The surface this nanobody covers on its target, a DUF2969 domain-containing protein from Lactiplantibacillus, consists mainly of a strand near the N-terminus and a helix near the C-terminus. The binder's CDR3 loop runs along the strand and reaches onto the helix, where CDR1, CDR2 and some framework residues also rest.

Target sequence: MARKDKAISVTLNETKVNGQPVTEVLIGKQVIGQVTQVGERFEAEMVSDNQPFAHTKSFDESLQEILSAYHLHKG

Starting binder: EVQLVESGGGVVQPGGSLRLSCAASGFTISNYDTYWYRQAAGIERELIAYISRRGGIRYVDSVKGRFTISRDNSENTMYLQMNSLRAEDTGLYYCARMDLVFNPGEPDPDVYLHWGQGTLVTVSS

Modelled complex:
């Protein structure tokens, strides 16, 4: 028996950091991480860290990495 | 239809071990990030461990070194080996899969979890 619940409300904010396009990931009004495209790949970074912790082939994968990491620290 | 079925819970003394199973159907478990959550009475479910589709594994500090997550793709099943169990590990254990759903015309995705009924772990002194 499967259950499906909306887990969390996520907001994506497109912005620039030092002229580089960046997608900020927000929970409520708090930025928790960001995704930056580097060439054909994506980098995931938590707001608590000043370095990427995951490199992925798609935006969706980097977003999932951030959300997984956020849930782990929240718990 | 996506289903996750947890099993392997039971009553165990402190210091004991249990192995939980999460049998997946309706999807291939190795194509998704999958999670173990637990919920003690009176608190929100907490994520305790996950294994990414690429095989990356993460744990919360309170279980690190005691719990081991693994996946058997031929059985379409994820496992949680729990050793050195403590009273505070008591709770209902769920496995889950996260879905991101991007809807047309909407800039933000909906984030959902699929999970089962859970399996109860009781660590009694």

Every structure and outcome here is computed, with nothing measured in a lab. Residues are numbered sequentially along each chain, not by an antibody scheme. Each mutant is made from the baseline, meaning the best design so far, and is compared with it.

## Mutant 1

Q: What happens when M98->L and D108->Y are made together in the binder's CDR3?

A: The pair is predicted to destabilize the complex greatly and is not kept. In the baseline, M98 lies against L67 of the target helix, while D108 rests on target V10 and T11 and hydrogen bonds to the backbone of target L12. The mutant has no reliable modelled position, so its contacts are unknown, and this result alone cannot divide the blame.

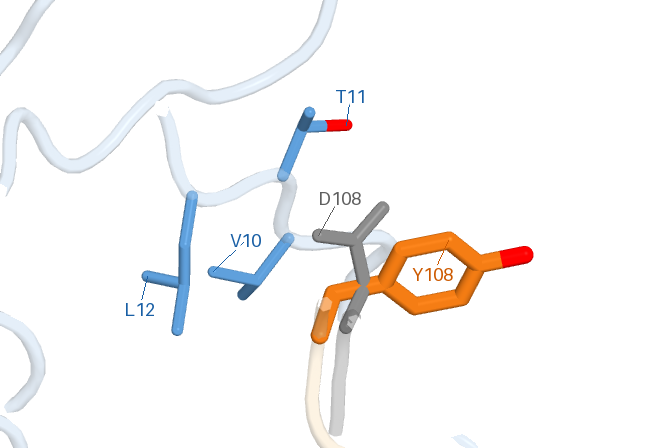
D108->Y near target V10, T11 and L12, with the old side chain gray, the new one orange and the target's residues blue. Here and below, any dashes link polar atoms that lie close in one sampled model; the text goes by what most predictions agree on, which may be fewer bonds.

## Mutant 2

Q: How does Y59->D in CDR2 affect the complex?

A: Predicted stability is about the same, and the baseline stays. Tyrosine and aspartate both only graze target L72, although binder M98 gains a contact with target Q64. Position 59 probably lies too far toward the rim for this change in size and charge to matter.

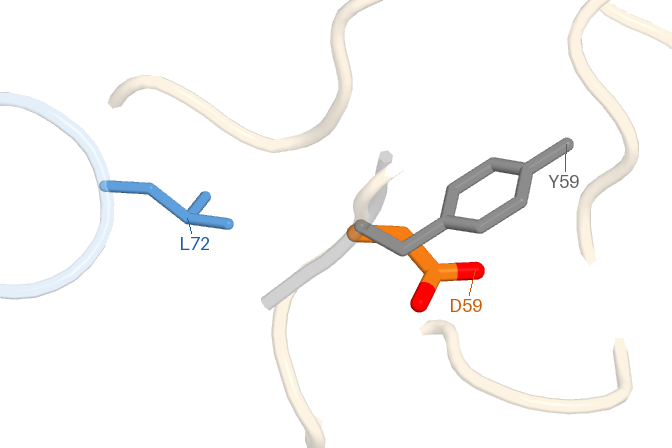
Y59->D beside target L72.

## Mutant 3

Q: What does D108->Y in CDR3 do on its own?

A: It is predicted to destabilize the complex, so it is dropped. Aspartate sits against the target strand from V10 to L12, whereas the tyrosine mutant cannot be placed with confidence. A bulky ring may be hard to fit so near the strand. The loss is smaller than in mutant 1, which suggests that M98->L adds harm of its own there.

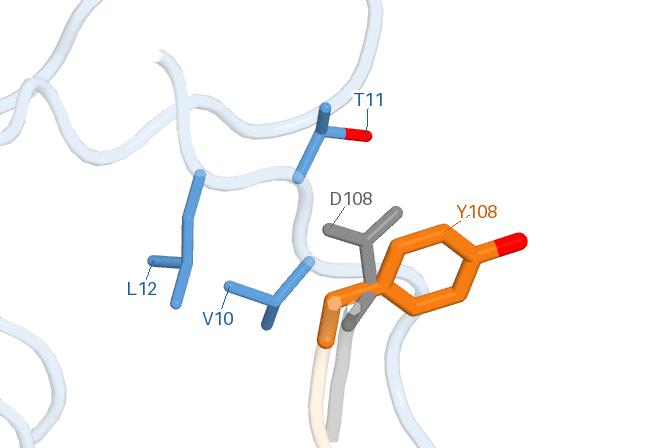
D108->Y with target V10, T11 and L12.

## Mutant 4

Q: What follows from V111->R in CDR3?

A: A large destabilization is predicted, and valine stays. V111 makes a backbone hydrogen bond with target A7 and nestles among target I8, V10 and L67, where strand meets helix. No dependable arrangement emerges for the mutant. The likely problem is a long, charged side chain in a nonpolar groove, where it would shed water without finding a partner.

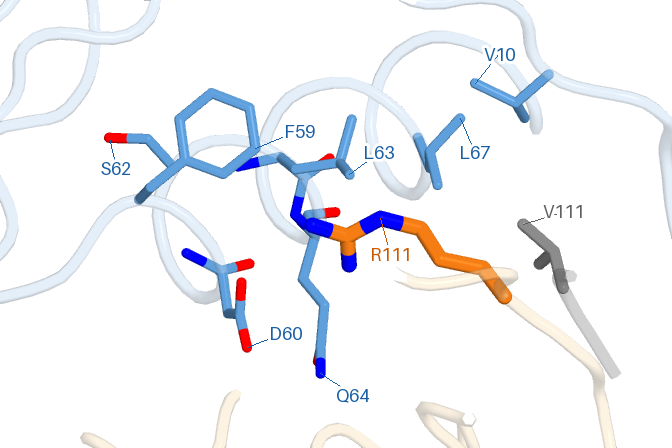
V111->R, laid onto the earlier design's pose, with target residues including V10, L63, Q64 and L67.

## Mutant 5

Q: How do the CDR3 replacements D108->T and Y112->E fare together?

A: They are predicted to destabilize the complex severely, and neither is kept. In the baseline, D108 touches target V10, T11 and L12, and Y112 lies along target K4, D5 and K6. The mutant's contacts are uncertain. Glutamate gives up the broad surface of tyrosine, and threonine adds a branch near the backbone, so either change could contribute.

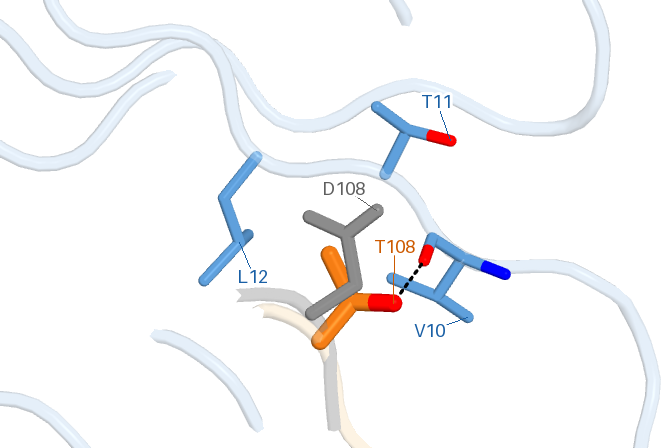
D108->T with target V10, T11 and L12.

## Mutant 6

Q: What is the effect of R58->G in CDR2 combined with V111->I in CDR3?

A: The complex is predicted to be destabilized, leaving the baseline as it is. Binder R58 normally leans on target L72, and V111 sits among target I8, V10 and L67. Glycine removes a side chain while isoleucine enlarges one a little. With both changed and no trustworthy model of the bound mutant, the cause remains open.

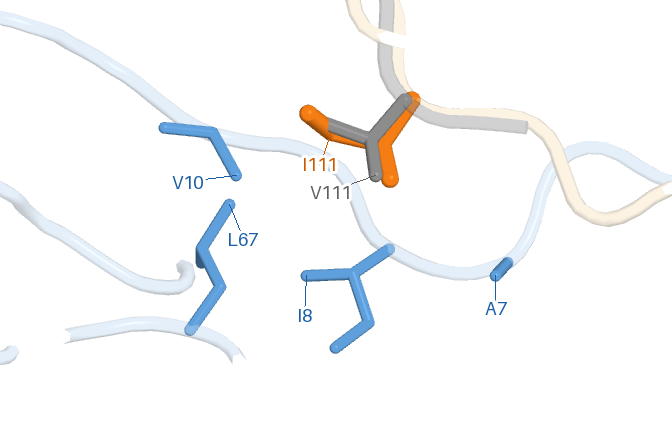
V111->I with target A7, I8, V10 and L67.

## Mutant 7

Q: How does the complex respond to V111->K in CDR3?

A: Lysine is predicted to destabilize it greatly and is discarded. Valine's fit against target I8, V10 and L67 gives way to a binder with no well-defined placement. Lysine and arginine differ in shape but share length and positive charge, strengthening the inference that this groove prefers a nonpolar occupant.

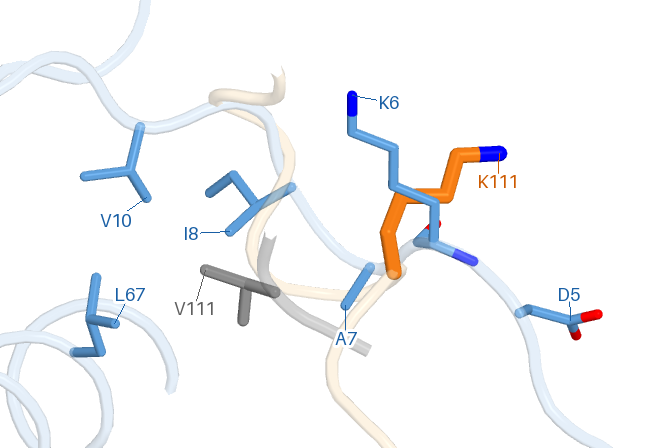
V111->K, laid onto the earlier design's pose, with target residues including A7, I8, V10 and L67.

## Mutant 8

Q: What comes of pairing D108->S with L113->Y in CDR3?

A: Together they are predicted to stabilize the complex, and both enter the baseline. S108 keeps the hydrogen bond to the backbone of target L12 and the contact with T11, but no longer reaches V10. Y113, like leucine, bonds to the backbone of target D5 and covers A7.

Elsewhere, binder R58 gains target F53 and binder M98 gains target Q64, while binder R54 comes near the like charge of target K57. Binder Y37 loses its hydrogen bond to target H71, and binder V60 and W115 stop packing against target L72 and D5, respectively. These mixed shifts do not clearly explain the gain, and neither replacement can be credited alone.

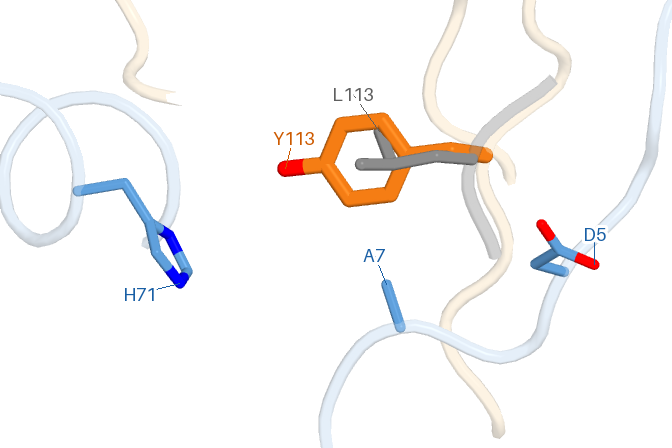
L113->Y with target D5, A7 and H71.

## Mutant 9

Q: What happens with Y35->W in CDR1 plus Y113->F in CDR3?

A: The prediction is a sharp destabilization, so both tyrosines stay. Y35 hydrogen bonds to target S68, and Y113 meets target D5 and A7. The mutant cannot be positioned reliably. Each replacement removes a hydroxyl, and tryptophan also adds bulk by the helix. Disruption at target S68 is plausible, but neither replacement is tested separately.

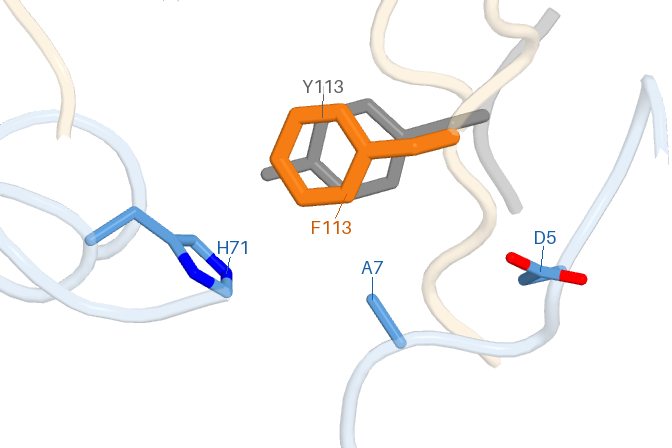
Y113->F with target D5, A7 and H71.

## Mutant 10

Q: How does V111->F in CDR3 compare with the baseline?

A: It is predicted to destabilize the complex and is not carried forward. F111 keeps the backbone bond with target A7 and the contact with V10, but leaves I8 and reaches L63 and L67 on the target helix. Being nonpolar appears insufficient here, perhaps because a large, rigid ring fits the groove less well than valine.

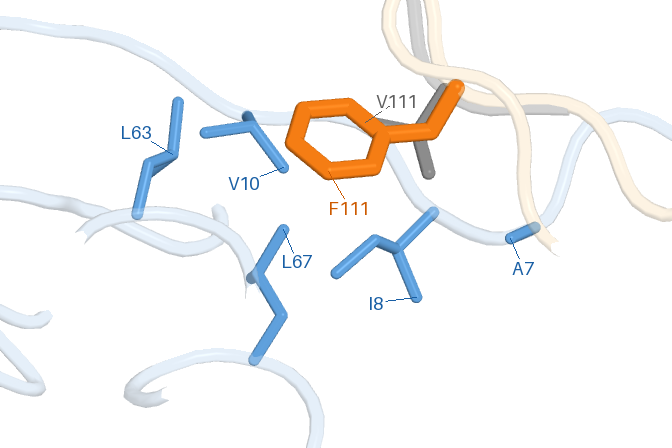
V111->F with target A7, I8, V10, L63 and L67.

## Mutant 11

Q: What does R58->K in CDR2 do?

A: This swap is predicted to destabilize the complex, so arginine remains. R58 lies against target F53 and L72, whereas lysine retains only L72. Renewed contacts of binder V60 with target L72 and binder W115 with target D5 do not compensate. Since the charge is unchanged, arginine's reach or its flat guanidinium group may be what suits the aromatic ring.

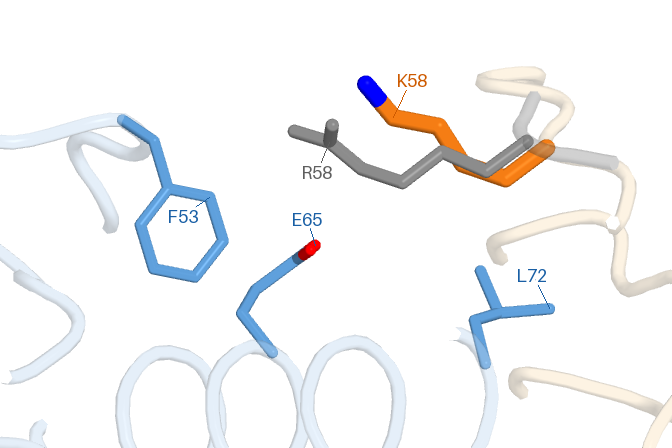
R58->K with target F53, E65 and L72.

## Mutant 12

Q: And what about R58->M, at the same CDR2 position?

A: Methionine is also predicted to destabilize the complex and is set aside. The modelled arrangement is too uncertain to show whether the contacts with target F53 and L72 survive. Taken with lysine, it suggests that neither a long nonpolar chain nor a positive charge is enough to stand in for arginine.

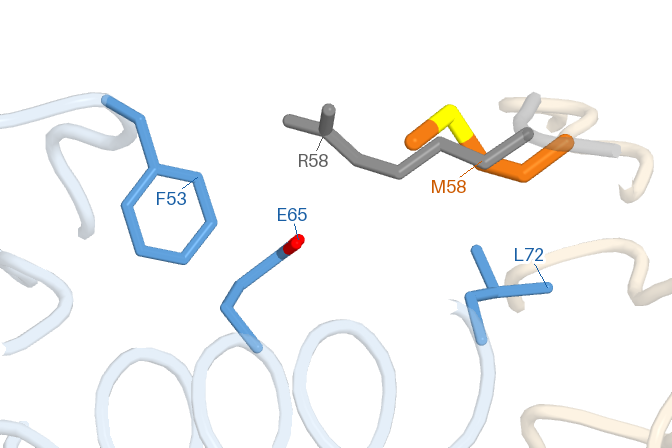
R58->M with target F53, E65 and L72.

## Mutant 13

Q: What is the outcome of P109->L in CDR3?

A: Leucine is predicted to stabilize the complex and joins the baseline. Proline touches only target L12, while leucine also reaches target V10 and L63 and forms a backbone hydrogen bond with V10. Proline lacks a backbone NH, so the replacement probably helps both by allowing strand pairing and by filling nonpolar space.

The neighbors adjust as well. Binder P107 now bonds to the backbone of target L12, as binder S108 gives up that bond and its contact with target T11. Binder D110 gains a hydrogen bond to target S9, binder W115 settles against target D5, and binder V111 loses target V10.

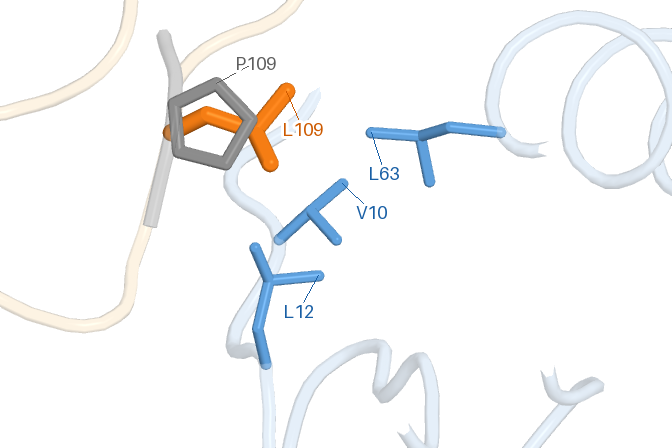
P109->L with target V10, L12 and L63.

## Mutant 14

Q: How does G56->S in CDR2 fare?

A: It leaves predicted stability essentially unchanged and is not adopted. Glycine has no consistent contact with the target, and serine merely brushes target E65. There seems to be room for a small side chain, but little for it to do.

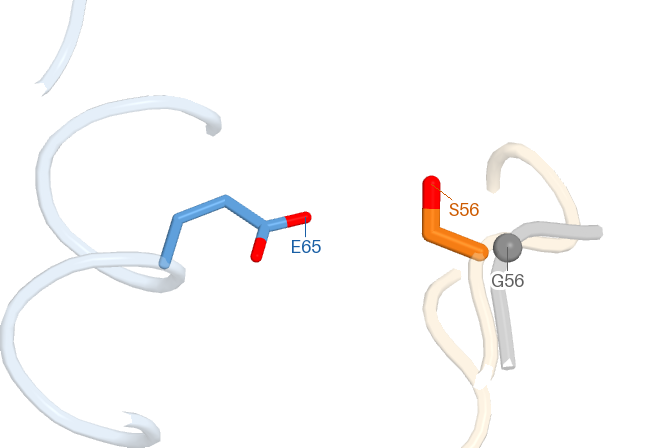
G56->S near target E65.

## Mutant 15

Q: What results from D33->F in CDR1?

A: The replacement is predicted to stabilize the complex, making this mutant the baseline. Aspartate hardly reaches target Q64, whereas phenylalanine spreads across E61, Q64 and E65 of the target helix. Binder R53 loses a hydrogen bond to target Q64. The gain plausibly comes from removing a negative charge beside an acidic patch and laying a ring over the carbon stems of those polar side chains.

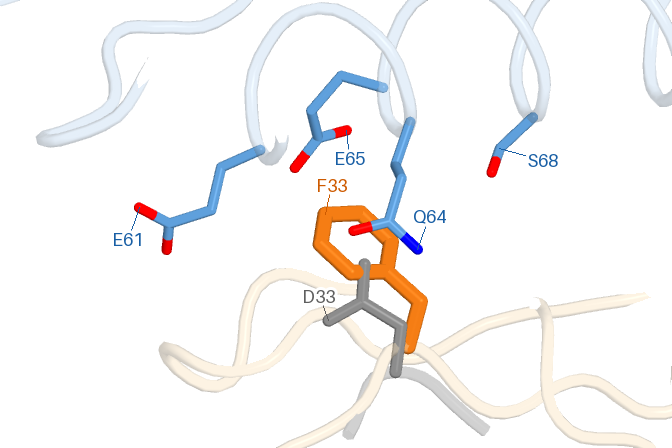
D33->F with target E61, Q64, E65 and S68.

## Mutant 16

Q: What do V111->M and Y112->H in CDR3 do together?

A: No clear change in stability is predicted, and the baseline stands. M111 keeps target I8 and adds L67 and H71, but loses valine's backbone bonds with target A7 and I8. H112 lacks tyrosine's steady hold on target K4, D5 and K6.

Binder Y35 and the backbone of binder M98 gain hydrogen bonds to target Q64, while binder M98, F102 and D110 lose packing against target L67, F59 and K6, respectively. Gains and losses may cancel, so neither replacement is shown to be neutral alone.

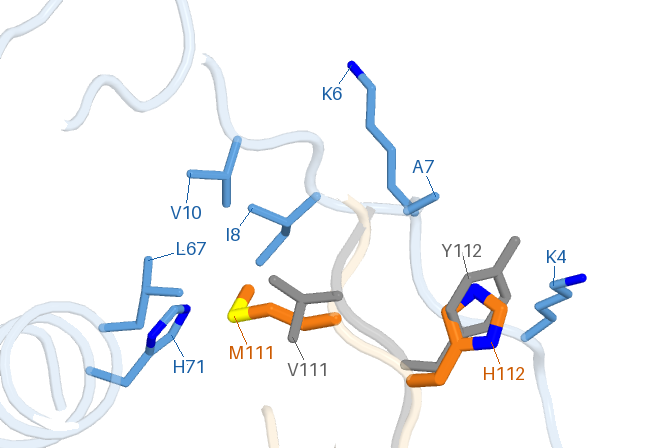
V111->M and Y112->H with target residues including K4, K6, I8, L67 and H71.

## Mutant 17

Q: What does G56->S in CDR2 do now that the binder carries F33?

A: The prediction is again neutral, and glycine stays. As before, a position with no lasting target contact gains only a glancing touch on target E65. The change in CDR1 apparently creates no new role for serine.

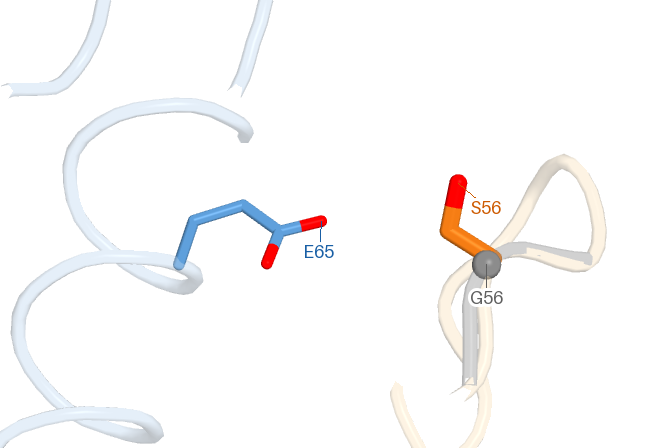
G56->S beside target E65.

## Mutant 18

Q: How does the complex respond to R54->S in CDR2 with P107->N in CDR3?

A: Its predicted stability holds about level, and neither replacement is kept. Serine loses arginine's salt bridge with target E61 and its contact with the positively charged target K57. N107 preserves the backbone bond with target L12 but not proline's packing there. At target D60, binder R53 gains a salt bridge while binder F102 loses contact, so the trades may balance.

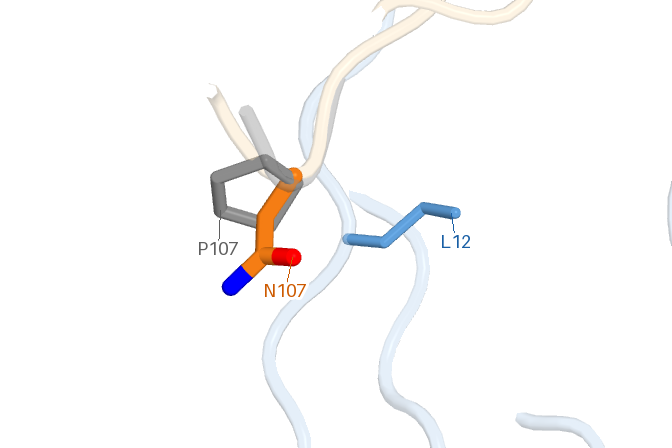
P107->N beside target L12.

## Mutant 19

Q: What does R54->S in CDR2 do by itself?

A: It is predicted neither to stabilize nor to destabilize the complex appreciably, so the baseline is retained. Serine only skims target E61, where arginine forms a salt bridge. Arginine also sits against target K57, and that repulsion may offset the attraction, leaving little to lose.

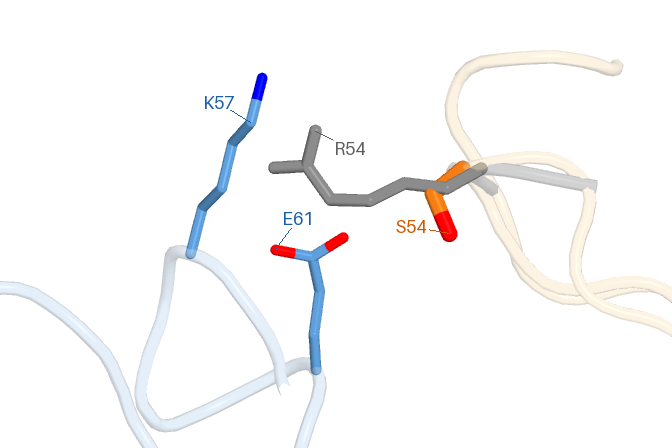
R54->S with target K57 and E61.

## The best design and what the target favors

The best design overall is mutant 15, which carries D33->F, D108->S, P109->L and L113->Y. Together, these are predicted to stabilize the complex greatly relative to the start.

Final binder: EVQLVESGGGVVQPGGSLRLSCAASGFTISNYFTYWYRQAAGIERELIAYISRRGGIRYVDSVKGRFTISRDNSENTMYLQMNSLRAEDTGLYYCARMDLVFNPGEPSLDVYYHWGQGTLVTVSS

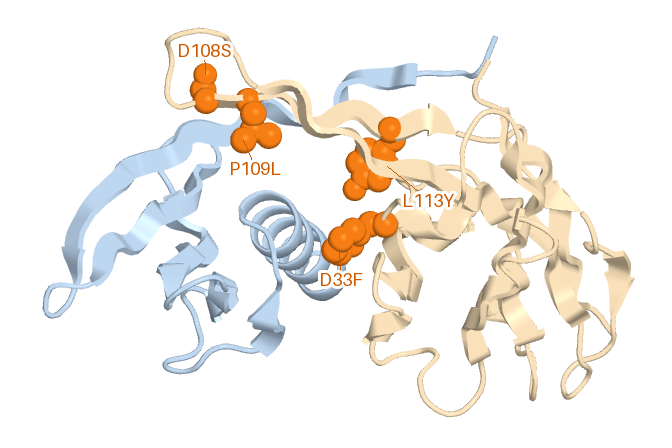
The whole final complex, with the target pale blue, the binder pale orange and the side chains that differ from the start as orange spheres.

Along the target strand, the predictions favor a CDR3 that pairs backbone to backbone and turns nonpolar side chains toward the groove beside the helix. Leucine at binder position 109 does both, reaching target V10, L12 and L63. Valine suits position 111, with methionine tolerated in the company of H112. Small S108 and aromatic Y113 are favored as a pair. Binder Y112 covers target K4 to K6, though its separate worth is untested.

On the helix, they favor phenylalanine over aspartate at binder position 33, facing target E61, Q64 and E65, and arginine at position 58, against target F53 and L72. Binder Y35 supplies a hydrogen bond to target S68, and binder M98, L100 and F102 provide nonpolar cover. Binder positions 54, 56 and 59 appear indifferent to the replacements tried.

The predictions argue against a positive charge or a large ring at binder position 111, tyrosine at 108, proline at 109, and lysine or methionine at 58. M98->L, Y112->E and Y35->W also call for caution, although each is seen only within a pair predicted to destabilize the complex.